# Substitutions in a minibinder against an anti-sigma factor antagonist

The target is an anti-sigma factor antagonist: MALPQLNVHRHDRNTHALLTLAGEIDLTTAPLVRAALTECLRDGIRTVDVDLTAITFCDGSGLNAFLTAYQIAHEAGTTVQLHHPPPPTARVIEITGSGFLLHELHALPRTPAARRVPAASGGAL

The starting minibinder is: PNSLFYFYYLFVILEILIRIFRRRRGDERRERVLEKLEEIKEEFREAYENNGSPENFDISEINRLMRELYHEAPDDEELQELILIMFLFLVN

Predicted complex (target, then binder):
């Protein structure tokens, strides 16, 4: 039994937290992601950046964990952004309408037709 | 959306993938992918035809086979994307 198949590392700087995830996010490991994000909120973190560079698999349970965390954080005034998802995962995030989770490095803020997001968000990073 | 209402459409998508891979000129990886896709297709067909009601489907073998295929093709991003999309419709 090779559990857990997901490693979570947290590094804080002031009210910013970097969560580095490595491995697979599925129904069995998604609780680790939720717990890490919940702890950030409890600790007063205002900006959470999630590094997905080392993620090798992320299904709907993983996406749901990020969406739930984003909604809870948003209500508390905390931002959650995903960085460097593997290309198949990034495309699924975009197709499902969850692109607001993704950090964009080179685009000016835009207002999607279905959602109006403040333009100032383009200053992150 | 409820993935069980789209089960028939997932079967059609799988048929298309098999046809695409059959047209590729071969290596051992192509043959292994085709064998896995056919196996997944049979599991889909059996689940669709034999269980009657969507809430009674046991999709655990389908999930296992799809995850195996995902990892057998780490450099085929198009195939991996399609597999992840299928996982969205199989919420059990």
């Amino acid at each position: 039994m090779a559990l857990p198949q997901l490693n979570v590392h947290r590094h804080d700087r002031n009210t910013h937290a970097l969560l580095t995830l490595a491995g697979e996010i599925d129904l069995t490991t998604a609780p680790l992601v939720r717990a890490a994000l919940t702890e950030c909120l409890r600790d007063g973190i205002r900006t959470v950046d999630v590094d997905l560079t080392a993620i090798t698999f992320c299904d709907g349970s993983g996406l749901n964990a990020f969406l739930t965390a984003y909604q809870i954080a948003h209500e508390a005034g905390t931002t959650v952004q995903l960085h460097h998802p593997p290309p198949p995962t990034a495309r699924v995030i975009e197709i499902t309408g969850s692109g607001f989770l993704l950090h964009e490095l080179h685009a000016l803020p835009r207002t999607p037709a279905a959602r109006r997001v403040p333009a100032a968000s383009g200053g992150a990073l | 959306p409820n993935s069980l209402f789209y089960f028939y459409y997932l079967f059609v998508i799988l048929e298309i993938l098999i046809r695409i891979f059959r047209r590729r000129r071969g290596d051992e990886r192509r043959e292994r992918v085709l064998e896995k896709l056919e196996e997944i297709k049979e599991e889909f067909r059996e689940a669709y035809e034999n269980n009657g009601s969507p809430e009674n489907f046991d999709i655990s073998e389908i999930n296992r086979l799809m995850r195996e295929l995902y990892h057998e093709a780490p450099d085929d991003e198009e195939l991996q994307e399609l597999i992840l999309i299928m996982f969205l419709f199989l919420v059990n």

All structures and binding changes here are computed predictions, not measurements.

## 1. Glu78Asp and Gln80Glu

Both substitutions lie in the binder's helix 4, where Glu78 has no steady partner and Gln80 rests against target Pro88. This mutant is expected to bind less avidly than the starting design, which remains the running best. It has no reliable placement on the target. A new charge beside the nonpolar proline ring may be unfavorable, though the two changes cannot be separated.

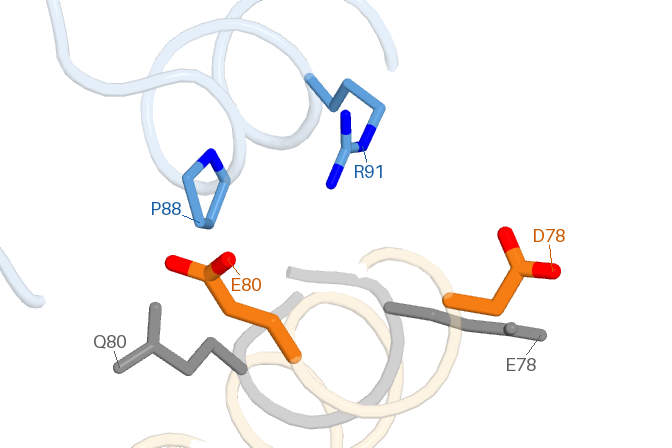
Gln80Glu and Glu78Asp laid onto the earlier pose, with old side chains gray, new ones orange, and target Pro88 and Arg91 blue. In every panel, a dashed line is a polar contact in that particular model; the text counts only contacts that most of the models share.

## 2. Leu84Gly and Leu88Ile

On binder helix 4, Leu84 sits against target Phe57, Pro88 and Val92, and the binder's Leu88 also touches that valine. Should the pair be adopted, the target is predicted to be held more weakly, so both leucines stay. The modelled complex is uncertain. Glycine removes a hydrophobic side chain and tends to loosen helices, which probably matters more than the altered branching at 88.

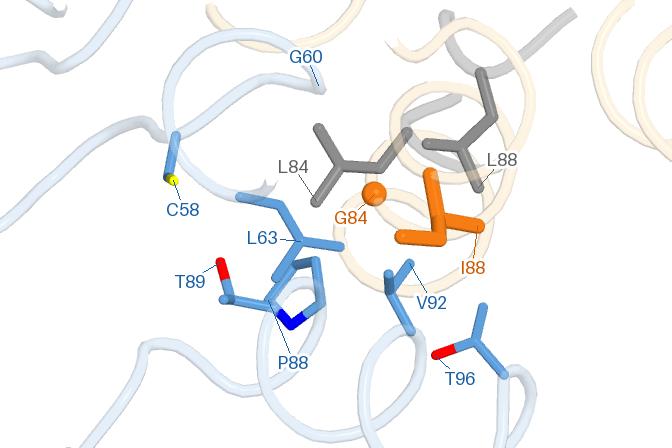
Leu84Gly and Leu88Ile, with target residues including Gly60, Pro88 and Val92.

## 3. His71Tyr and Glu81Val

His71, on binder helix 3, hydrogen-bonds to target Glu24. Glu81, on helix 4, lies against target Pro88 and Arg91 and forms a salt bridge with the arginine. In the prediction, the binder bearing both substitutions sticks better than the running best and takes its place.

Tyr71 keeps the hydrogen bond to target Glu24, leans on that residue, and also hydrogen-bonds to target Thr56. Val81 retains the packing but gives up the salt bridge, while binder Arg67 loses its packing against target Asp26. Tyrosine's longer reach may help, as may a nonpolar valine beside the proline, but neither is tested alone.

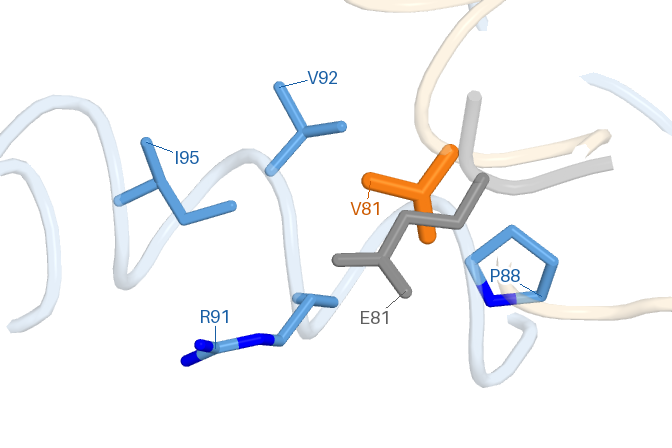
Glu81Val beside target Pro88, Arg91, Val92 and Ile95.

## 4. Leu84Arg

Arginine replaces the binder leucine that meets target Phe57, Pro88 and Val92. With the running best as reference, predicted affinity decreases sharply, and the substitution is dropped. No dependable binding arrangement emerges. Here the loss belongs to position 84 alone, most likely because a long, charged side chain is costly to bury in a hydrophobic patch.

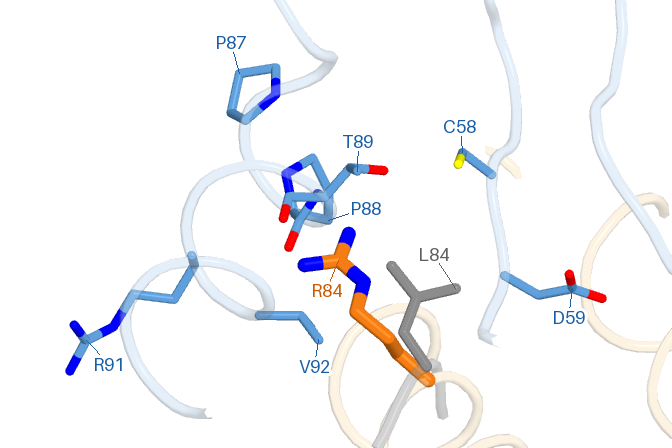
Leu84Arg laid onto the earlier pose, near target Asp59, Pro88, Arg91 and Val92.

## 5. Glu77Lys and Leu84Gln

Glu77, on binder helix 4, touches target Pro87 and Pro88, while binder Leu84 occupies the neighboring hydrophobic patch. In silico, this mutant's affinity declines steeply relative to the running best, and it is set aside. Its contacts cannot be read with confidence. Glutamine is near leucine in size, so its polarity could be the trouble, although the charge reversal at 77 may contribute.

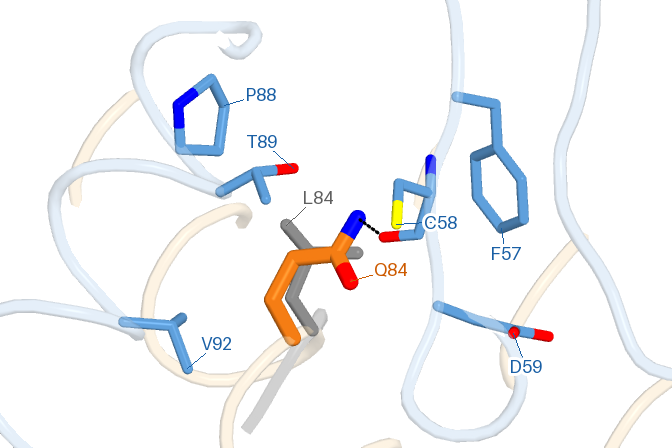
Leu84Gln among target Phe57, Asp59, Pro88 and Val92.

## 6. Glu77Lys and Val91Thr

The same charge reversal beside the target's prolines now accompanies a change at binder Val91, which contacts target Gly60 from the end of helix 4. By prediction, this mutant should bind far less avidly than the running best, so neither change is kept. The binder finds no convincing position. Lysine might be repelled by the nearby target Arg91, or threonine's hydroxyl might spoil a nonpolar contact.

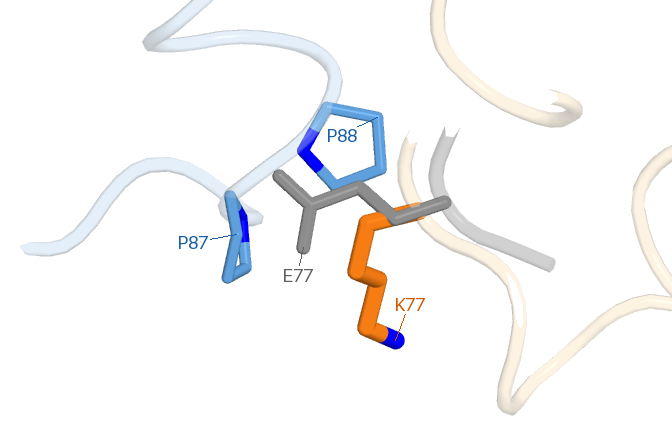
Glu77Lys next to target Pro87 and Pro88.

## 7. Arg67Lys

Arg67, on binder helix 3, forms salt bridges with target Glu24 and Asp26 and lies against target Phe57. With lysine adopted, the target is predicted to be held more tightly, and this mutant becomes the running best. Lys67 preserves those interactions and adds packing against target Glu24. The gain is this substitution's own, perhaps because a slimmer cation fits the acidic loop more comfortably than a broad guanidinium group.

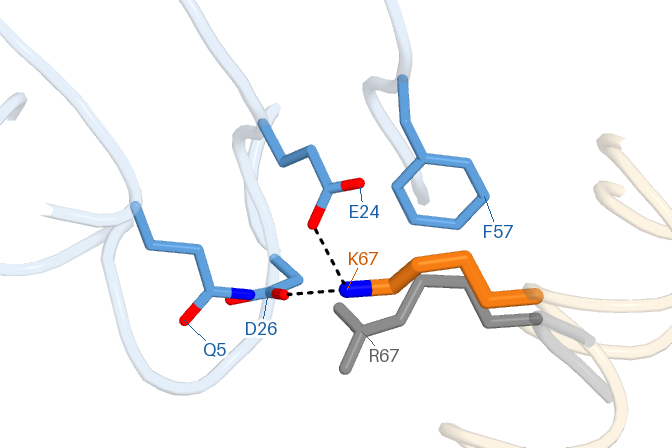
Arg67Lys with target Gln5, Glu24, Asp26 and Phe57.

## 8. Val81Arg and Ile85Lys

Binder Val81 rests on target Pro88 and Arg91, and Ile85, a turn along helix 4, only grazes target Val92 and Ile95. The binder bearing both substitutions is modelled as sticking far worse than the running best and is discarded. Its placement is unresolved. Plausibly, the added positive charges suit neither the target's arginine nor the nonpolar side chains around it.

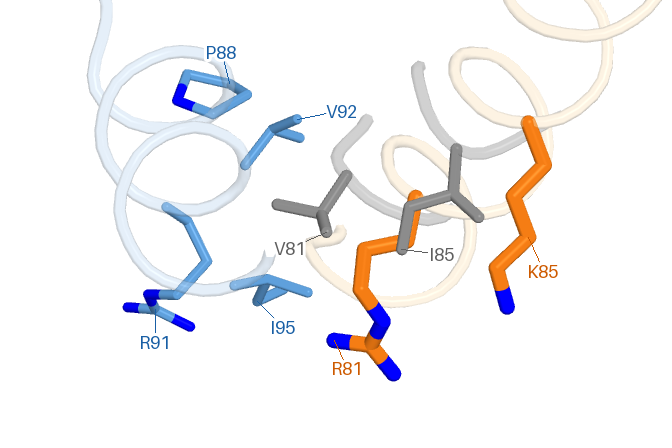
Val81Arg and Ile85Lys laid onto the earlier pose, with target Pro88, Arg91, Val92 and Ile95.

## 9. Gln80Glu and Val81Ile

These binder neighbors both touch target Pro88, and the valine also meets target Arg91. Computed affinity following the substitutions decreases greatly against the running best, which stands. There is no trustworthy interface to inspect. Both mutants carrying Gln80Glu have lost ground, which casts suspicion on the carboxylate, but isoleucine's extra bulk could also crowd the site.

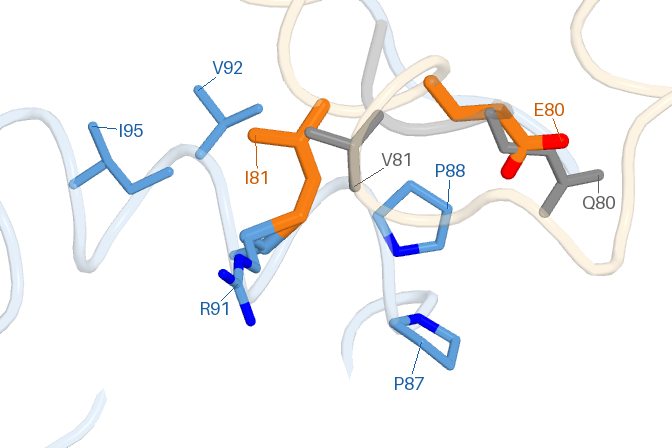
Val81Ile and Gln80Glu near target Pro87, Pro88, Arg91 and Val92.

## 10. Tyr71Lys and Leu84Met

Binder Tyr71 hydrogen-bonds to and lies against target Glu24 and Thr56, while binder Leu84 now contacts target Phe57, Asp59, Pro88 and Val92. In silico, affinity falls far below that of the running best, and the pair is rejected. The docking is too uncertain to assign contacts. Lysine may be unable to reproduce the ring's packing, and flexible methionine, though hydrophobic, may fit less snugly than leucine.

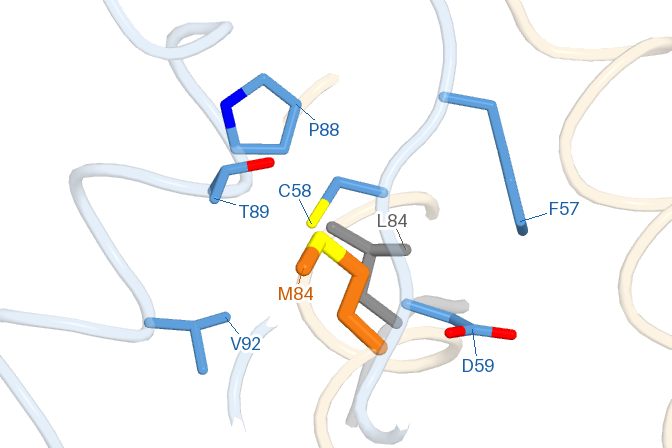
Leu84Met with target Phe57, Asp59, Pro88 and Val92.

## 11. Tyr70Phe and Tyr71Gln

On binder helix 3, Tyr70 leans on target Phe57 and Pro88, and its neighbor Tyr71 engages target Glu24 and Thr56. This mutant is expected to bind much less avidly than the running best, so both tyrosines remain. No clear bound geometry appears. Glutamine can hydrogen-bond but may lack the necessary reach and flat surface; a role for the lost hydroxyl at 70 cannot be excluded.

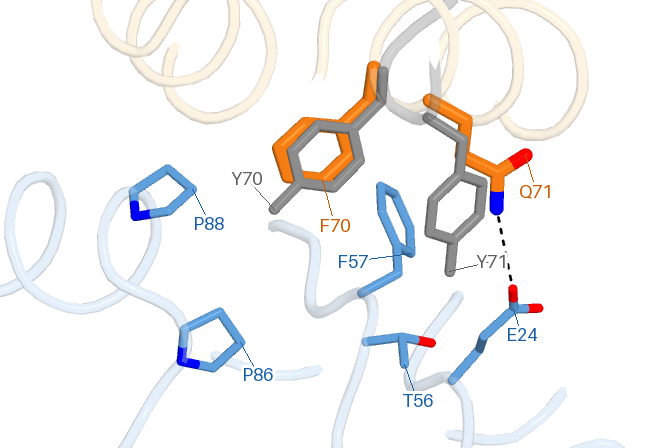
Tyr70Phe and Tyr71Gln with target Glu24, Thr56, Phe57 and Pro88.

## 12. Glu78Asp and Phe87Ser

On binder helix 4, Glu78 still lacks a consistent partner, whereas Phe87 lies against target Phe57 and Asp59. Should both substitutions be adopted, the prediction is that the target will be held more tightly. This is the new running best.

Asp78 forms a salt bridge with target Arg91. Ser87 gives up target Phe57, stays against Asp59 and hydrogen-bonds to the backbone of target Gly60. Elsewhere, binder Glu77 now touches target Arg91, and binder Ile85 settles against target Val92. The new polar contacts may outweigh the lost ring, or the smaller residue may let the helix seat differently. Since Asp78 is acceptable here, Gln80Glu looks the likelier liability in the first mutant.

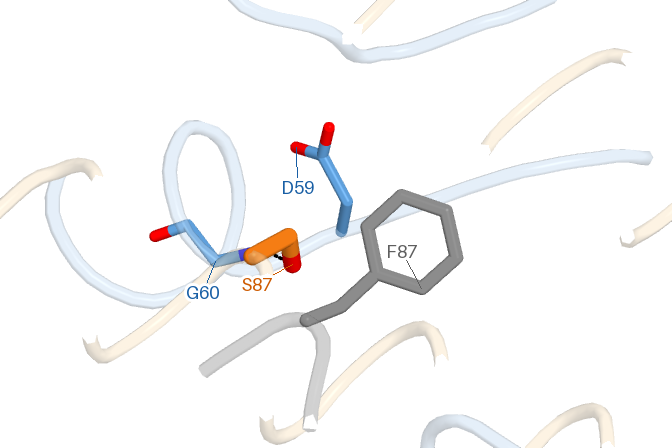
Phe87Ser beside target Asp59 and Gly60, with the old binder laid onto the new pose.

## 13. Lys67Tyr and Tyr70Trp

Binder Lys67 pairs with target Glu24 and Asp26 and touches Phe57, while binder Tyr70 contacts target Phe57 and Pro88. The binder bearing these larger aromatics is predicted to stick far worse than the running best and is not retained.

Tyr67 hydrogen-bonds to target Glu24 and keeps the packing, but the salt bridges are gone. Trp70 keeps its predecessor's partners and hydrogen-bonds to the backbone of target Thr56. Binder Tyr71 and Val91 gain contact with target Phe57 and Asn64, respectively. However, binder Leu84 loses target Phe57 and Pro88, and binder Ser87 loses target Asp59. The added bulk seems to displace helix 4, and the new contacts apparently cannot repay the lost charge pairing and central packing.

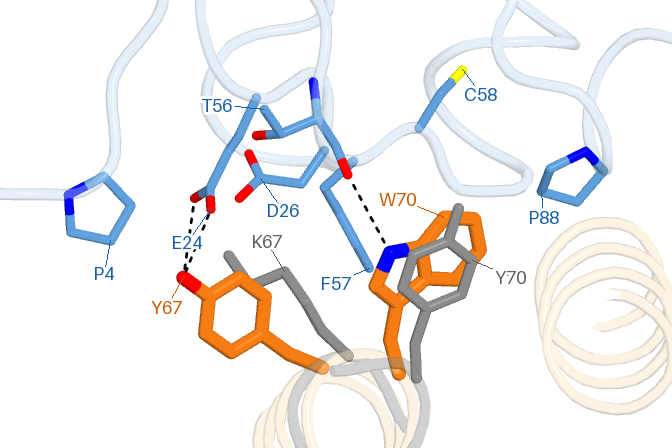
Lys67Tyr and Tyr70Trp with target Glu24, Asp26, Thr56, Phe57 and Pro88.

## 14. Val81Arg and Leu84Gly

Binder Val81 meets target Pro88 and Arg91, and binder Leu84 now nestles among target Phe57, Asp59, Pro88, Thr89 and Val92. Relative to the running best, modelled affinity decreases markedly, and the mutant is dropped. Its orientation on the target is doubtful. Glycine presumably leaves the patch unfilled, while arginine would bring like charge toward target Arg91.

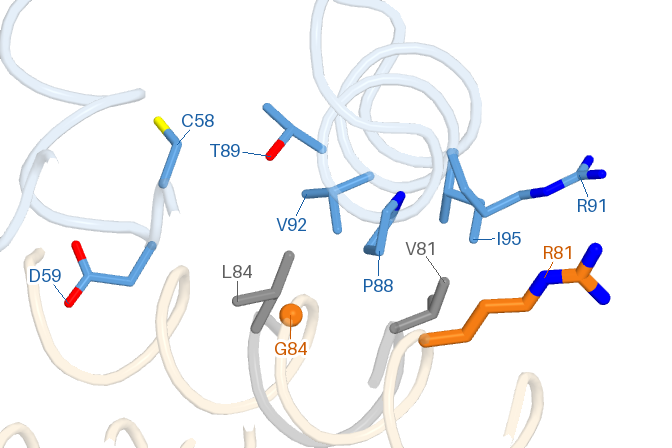
Leu84Gly and Val81Arg near target Pro88, Thr89, Arg91 and Val92.

## 15. Val81Thr and Leu84Lys

The same binder residues, both resting on target Pro88, become polar and charged, respectively. In silico, affinity declines heavily, leaving the running best unchanged. The new side chains cannot be placed reliably. Threonine roughly preserves valine's shape, so lysine is the stronger suspect, echoing the effect of arginine alone at 84.

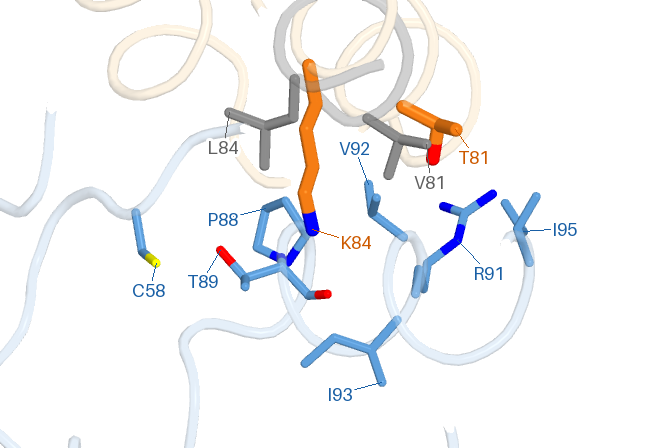
Leu84Lys and Val81Thr laid onto the earlier pose, with target Pro88, Thr89, Arg91 and Val92.

## 16. Asp78Glu and Leu84Trp

This mutant lengthens binder Asp78, the salt-bridge partner of target Arg91, and enlarges binder Leu84 between target Phe57 and Val92. It is expected to bind far less avidly than the running best and is not carried forward. No well-defined complex results. Earlier designs accommodate Glu78, so the likelier cause is a tryptophan too large for the leucine's site.

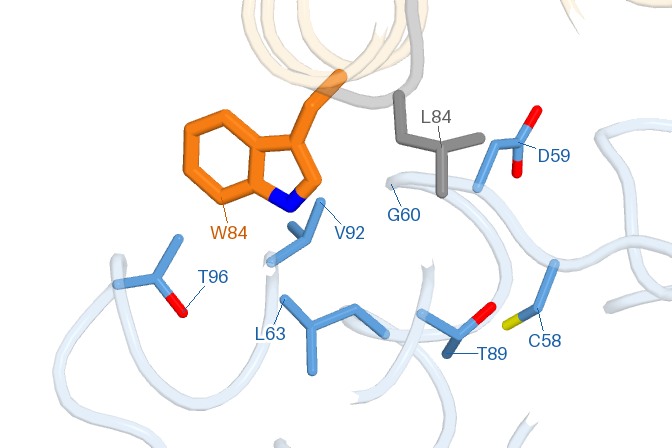
Leu84Trp with target Cys58, Asp59, Leu63, Thr89 and Val92.

## 17. Ser60Leu and Ile85Leu

Ser60, on binder helix 3, just brushes target Leu27, and Ile85, on helix 4, touches target Val92. With both leucines adopted, the target is predicted to be held more tightly, making this mutant the running best.

Leu60 lies against target Leu27, and Leu85 keeps the contact with target Val92. Binder Asn63 now also meets target Leu27 and hydrogen-bonds to target Asp59. An extended hydrophobic contact along helix 3 is an attractive explanation, though the share due to Leu85 is unknown.

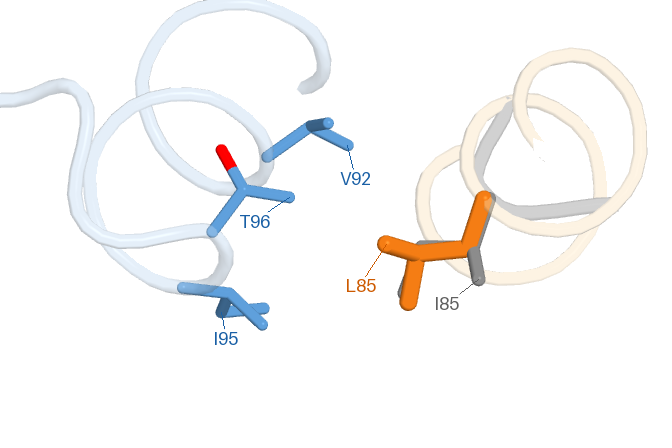
Ile85Leu beside target Val92, Ile95 and Thr96.

## The final design and what the target wants

Mutant 17 is the overall best, with a confidently modelled interface and predicted binding far better than at the start. It carries Ser60Leu, Arg67Lys, His71Tyr, Glu78Asp, Glu81Val, Ile85Leu and Phe87Ser.

Its sequence is: PNSLFYFYYLFVILEILIRIFRRRRGDERRERVLEKLEEIKEEFREAYENNGSPENFDILEINRLMKELYYEAPDDEDLQVLILLMSLFLVN

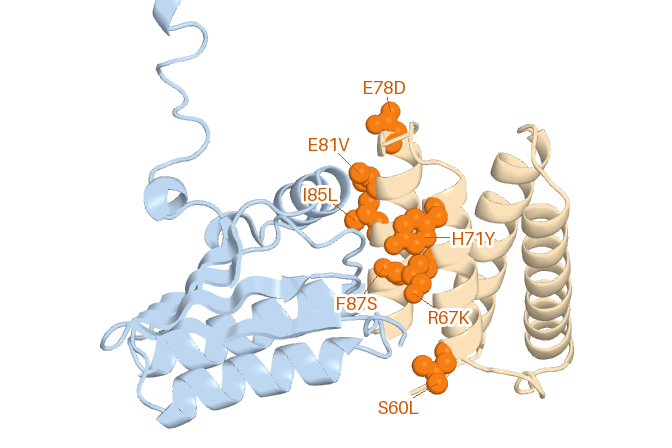
The whole final complex, with the target pale blue, the binder pale orange, and side chains that differ from the start as orange spheres.

The predictions favor a hydrophobic center on binder helix 4, with leucine at 84 against target Phe57, Pro88 and Val92. Every mutant replacing it fares worse, although only arginine is tested alone. Binder Val81, Leu85 and Leu88 extend this nonpolar surface, and neutral Gln80 flanks the target's proline.

Around that center they favor complementary charges: lysine at binder position 67 for target Glu24 and Asp26, and acidic residues at binder 77 and 78 for target Arg91. The favored binder also has Tyr70 against target Phe57, Tyr71 hydrogen-bonding to target Glu24 and Thr56, a small polar Ser87 at the backbone of target Gly60, and Leu60 on target Leu27. Most of these preferences rest on paired substitutions.

The predictions argue against charge, glycine or great bulk at binder position 84, positive residues at 77, 81 or 85, glutamate at 80, replacing Tyr71 with lysine or glutamine, and enlarging 67 and 70 together at the expense of the salt bridges and central packing.